Q: The target is a transporter substrate-binding domain-containing protein from Pseudomonas, possibly just one domain of it: MTGQAAEQLPLYLMEVPPITINQPERKGIVGDVTLEALRRAGFAYQLVVVPSPRALAVVPELRDTLIIPLARLPEREANFTWIAEIVRVERAFYTRARRLGSFAEASGLRSIAVSRGSAGHSILLARGFAPAQIVEVNQGPSALHMVRAGRVDAWYNPVLEAELLQRQEGGLHLVQSELLGSTAQYLACSRRCDRRLVERLAAAVQSMREDGSLERIEAGYPRH

The starting design is an 82-residue minibinder: MTKKDKLVPGTAPFIMYLQNKKAKKLDVKAYKAFAKKRLNPKLYKKFLELLAIAEAKGLKALKKYFGDDDDGYFEKIDKEFR

How does it sit on the target?

A: All structures and binding effects here are computed, not measured. Binder L7, A12 and M16 rest on a largely nonpolar surface that includes target V58, L62, P10 and V48. Binder Y73 lies against target V50, P51 and R54. Salt bridges join binder D69 and D71 to target R54, and binder K37 to target E7. This design is the first template, the best so far, on which the next mutations are made.

Q: Does I15T+Y73F make it a weaker binder?

A: Yes, far weaker in the prediction, with no reliable placement on the target. I15 only grazes target V48, and threonine makes it more polar. Y73F keeps the ring but drops the hydroxyl. Either mutation could be responsible.

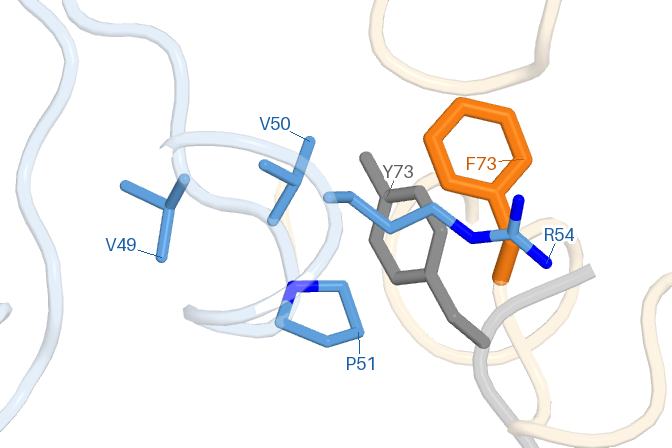
Y73F near target V50, P51 and R54, with the old side chain gray, the new one orange and target residues blue. The close-ups each come from a single predicted structure, whose polar contacts are dashed; some don't hold up in repeat predictions, and the text doesn't count them.

Q: Would N20H+D71E tighten or loosen the grip?

A: Loosen it greatly, as modelled. N20 touches target Q46, and D71 pairs with target R54. Glutamate keeps the charge, so its extra length or histidine's bulk may be the trouble.

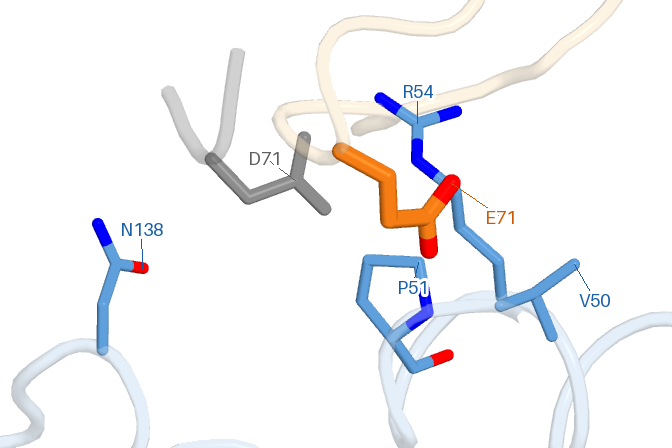
D71E, overlaid on the template's pose, near target P51, R54 and N138.

Q: After F34V+Y73D, how well does it bind?

A: Much less well, by prediction. F34 has no lasting target contact, while Y73 covers target V50 and P51. A small acid probably suits that nonpolar patch poorly, though F34V may contribute.

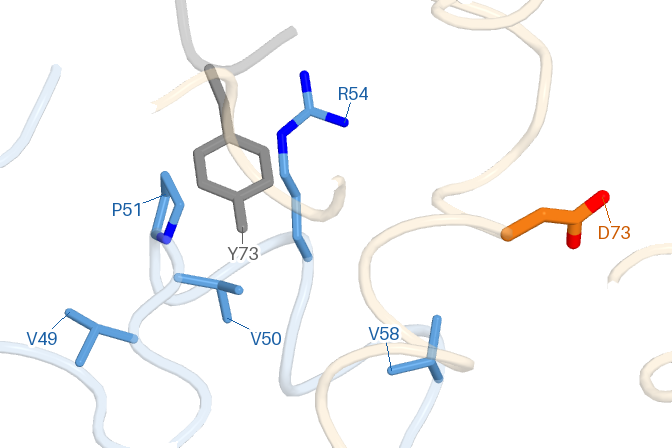
Y73D, overlaid near target V50, P51 and R54.

Q: Does R38H+D68W weaken binding?

A: Yes, predicted binding is far weaker. R38 hydrogen-bonds to the backbone of target Q8, which the shorter histidine may not reach. D68 meets target R54 through a backbone hydrogen bond, and tryptophan could distort that binder loop.

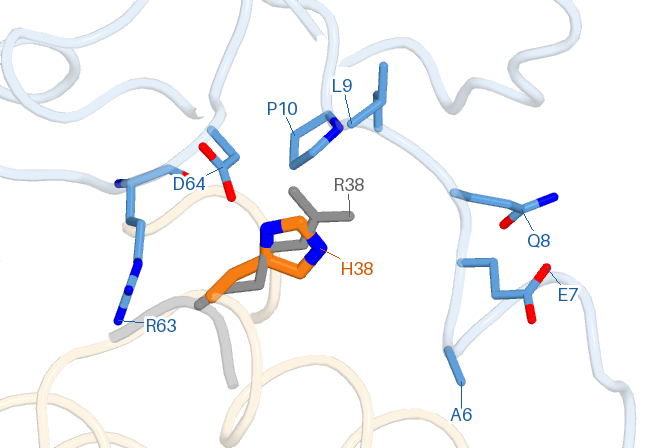
R38H near target E7, Q8 and P10.

Q: Would L7E+D69E tighten or loosen the hold?

A: It is expected to loosen sharply. L7 leans on target R54 and V58, and glutamate is a poor partner for valine. D69E keeps its charge but may shift the salt bridge to target R54.

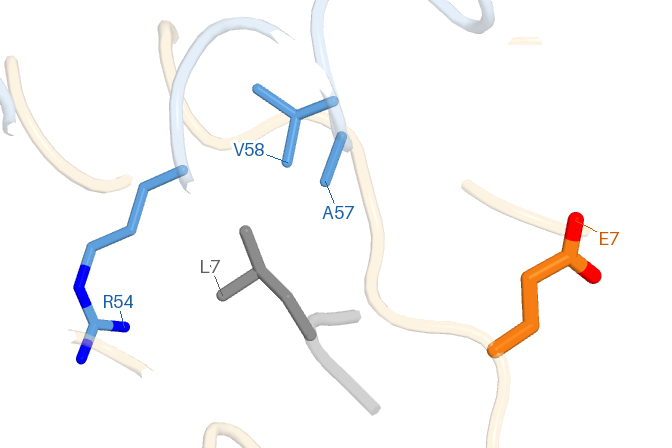
L7E, overlaid near target R54, A57 and V58.

Q: After I15V+F34Q, how well does it bind?

A: Better than before, by prediction, so this becomes the template. V15 settles against target V48, which I15 only grazes; Q34, like F34, makes no lasting contact. Binder G10 gains a backbone hydrogen bond to target Y12, T11 meets target L62, and A12 meets target P10. Binder L7, P9 and M16 lose touch with target R54, E61 and V48, respectively. This suggests a small reseating, for which neither mutation can take sole credit.

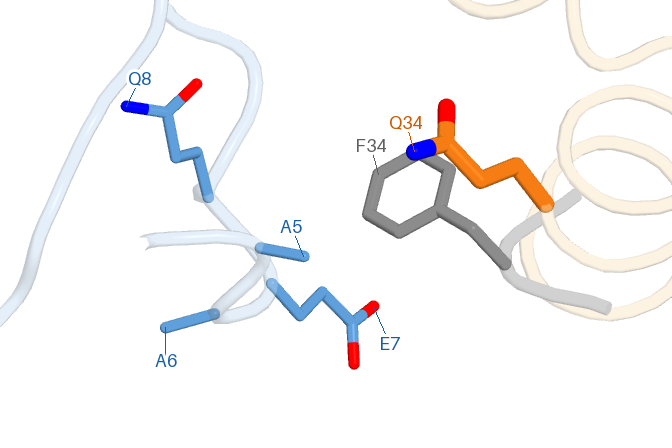
F34Q near target A6, E7 and Q8.

Q: Does T11Q+K37W make this template a weaker binder?

A: Yes, far weaker as computed. T11 nestles against target V58 and L62, where glutamine may be too long. Tryptophan cannot keep K37's salt bridge to target E7.

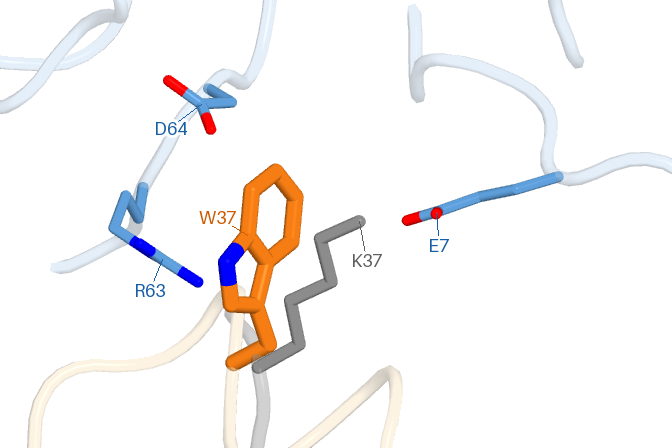
K37W, overlaid near target E7, R63 and D64.

Q: Would G10S+K25H tighten or loosen the grip?

A: Loosen it badly, in the prediction. G10 makes the backbone hydrogen bond to target Y12, and even a small side chain might upset that geometry. K25 has no regular target contact, but its part is not isolated.

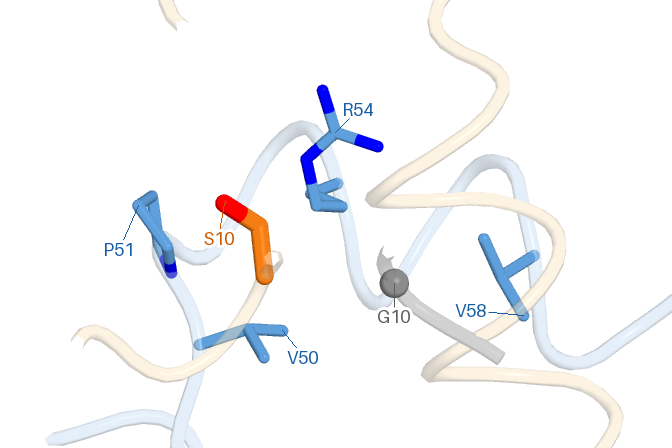
G10S, overlaid near target V50, R54 and V58.

Q: After L7D+M16P, how well does it bind?

A: Far less well, as modelled. L7 now rests on target A57 and V58, poor company for a charge. M16 touches target Q46 from the binder's second helix, which proline could disrupt.

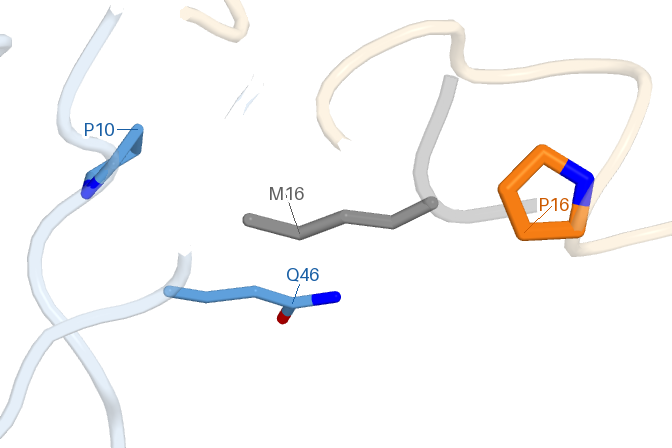
M16P, overlaid near target P10 and Q46.

Q: Does R38H+Y73D weaken binding?

A: Yes, a large loss is predicted. In this template R38 pairs with target E7, lies against target P10 and hydrogen-bonds to the backbone of target R63 and D64. Histidine probably cannot span that network, and Y73D again removes the ring from target V50 and P51.

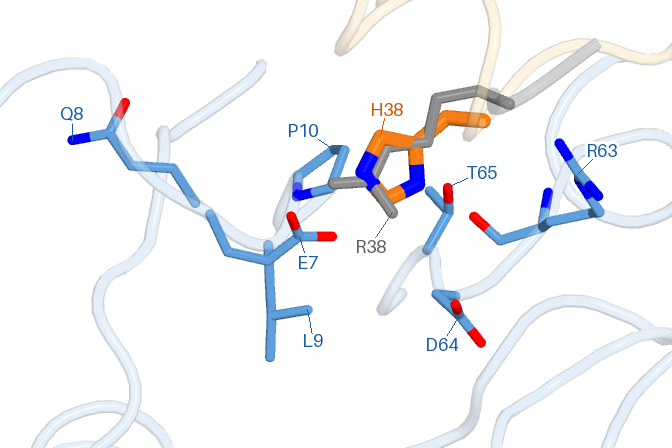
R38H near target E7, P10, R63 and D64.

Q: Would L7E+K37W tighten or loosen the hold?

A: The computed hold is far looser. This step puts a charge beside target A57 and V58 and removes one that pairs with target E7. Both changes plausibly cost something.

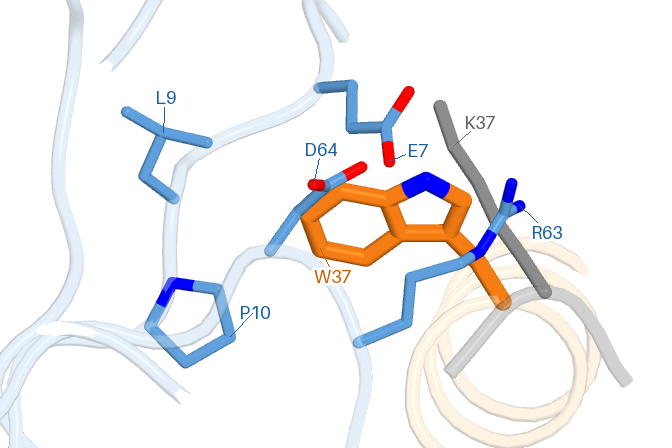
K37W, overlaid near target E7, P10 and R63.

Q: After L7E+A12L, how well does it bind?

A: It is expected to bind much less well. A12 fits against target P10 and Y12, with a backbone hydrogen bond to the latter, so leucine may crowd the site. L7E also gives up a nonpolar contact.

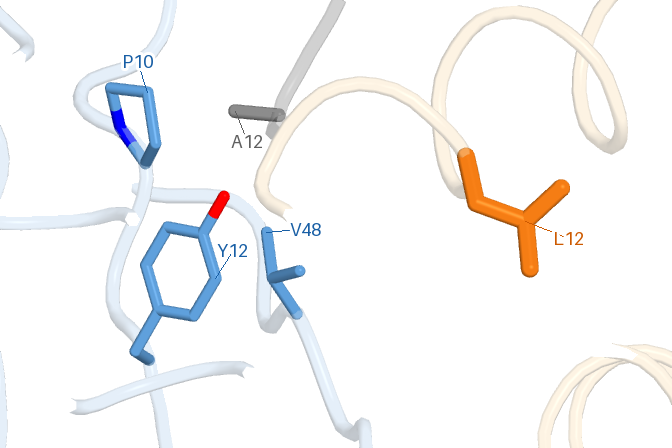
A12L, overlaid near target P10, Y12 and V48.

Q: Does L43V+D71H make it a weaker binder?

A: Yes, far weaker by prediction. D71 now hydrogen-bonds to target N138, which histidine may not reproduce. L43 hardly reaches target E61, though valine could unsettle the binder's helix.

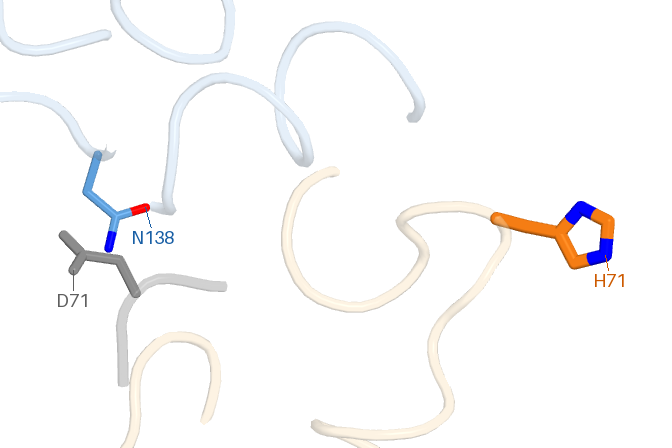
D71H, overlaid near target N138.

Q: Would K37I+D71L tighten or loosen the grip?

A: Loosen it greatly, as modelled. Nonpolar side chains can supply neither the salt bridge to target E7 nor the hydrogen bond to target N138, which may explain the loss.

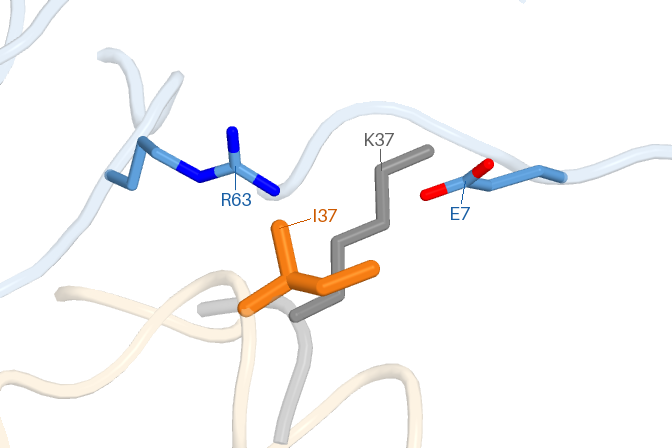
K37I, overlaid near target E7 and R63.

Q: After V28A+A56K, how well does it bind?

A: Far better, by prediction, and this becomes the template. Neither position has a lasting target contact before or after. Elsewhere, binder M16 regains target V48, Q19 hydrogen-bonds to the backbone of target L47, and N20 hydrogen-bonds to target Q46. The binder's helices may settle differently, but the contacts do not show how, or which mutation matters.

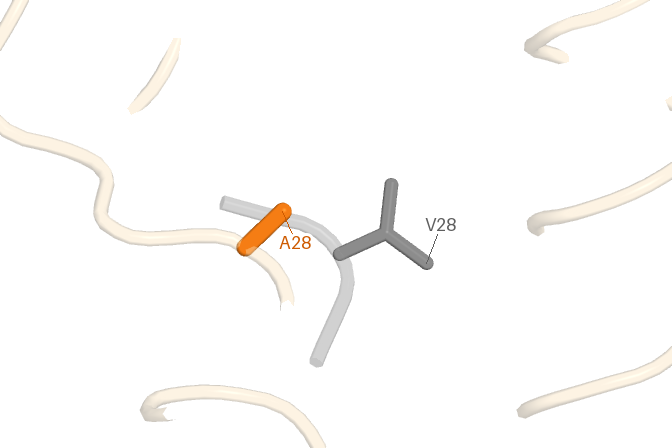
V28A, with no target residue close enough to draw.

Q: Does K6E+L39H weaken this template's binding?

A: Yes, predicted binding is far weaker. K6 only brushes target R54, and L39 target L62, so direct contacts explain little. The charge reversal or the lost leucine might disturb the binder's own structure.

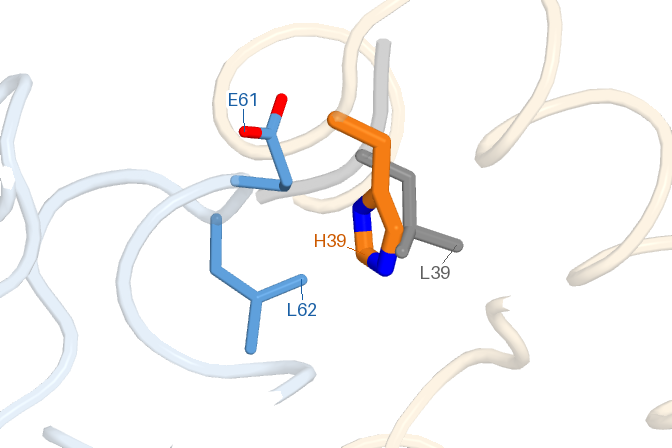
L39H near target E61 and L62.

Q: Would A12N+K37N tighten or loosen the hold?

A: It is expected to loosen sharply. Asparagine, like leucine, may be too large for A12's place against target P10 and Y12. At binder position 37 it lacks the charge to pair with target E7.

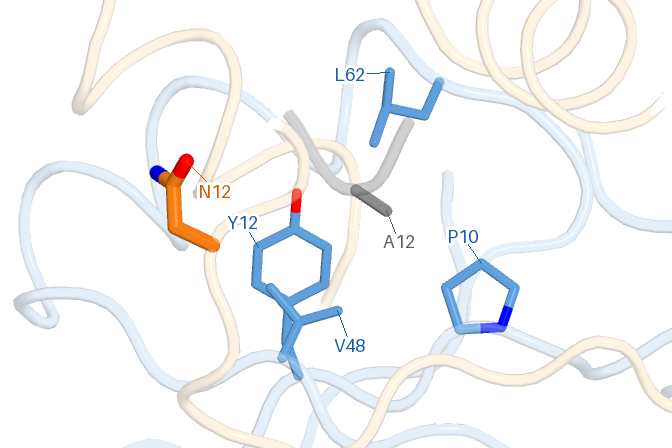
A12N, overlaid near target P10, Y12 and L62.

Q: Which design is best overall?

A: The one carrying I15V+V28A+F34Q+A56K, predicted to bind far better than the start, with a confidently modelled interface: MTKKDKLVPGTAPFVMYLQNKKAKKLDAKAYKAQAKKRLNPKLYKKFLELLAIAEKKGLKALKKYFGDDDDGYFEKIDKEFR

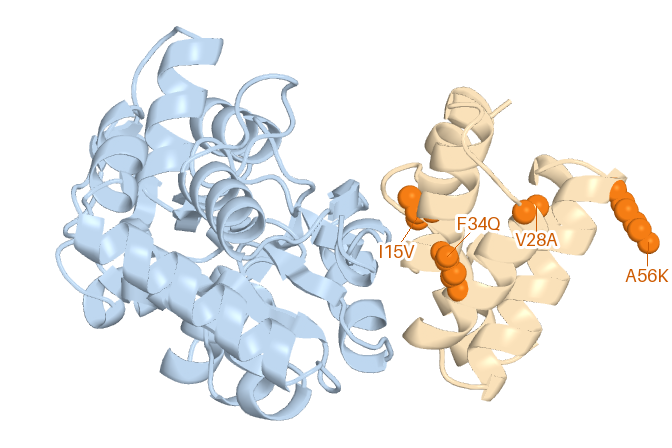
The final complex, with the target pale blue, the binder pale orange and side chains that differ from the start as orange spheres.

Q: What does this target want from a binder?

A: The predictions favor a close, largely nonpolar center: binder L7 on target A57 and V58, T11 on target V58 and L62, V15 and M16 on target V48, and the Y73 ring on target V50, P51 and R54. Small residues at binder G10 and A12 appear to let the backbone approach target Y12.

Around this they favor matched charges and hydrogen bonds: binder K37 and R38 with target E7, K4 with target E61, D69 with target R54, and Q19 and N20 with target Q46. Binder D71, now against target P51, is best kept too.

They disfavor acids at binder positions 7 and 73, added bulk at 10 to 12, proline at 16, and losing the positive charge at 37 or 38. These cautions are inferences, since every losing step pairs two mutations and leaves no reliable pose to inspect. Positions away from the interface also deserve attention, as the largest predicted gain comes from there.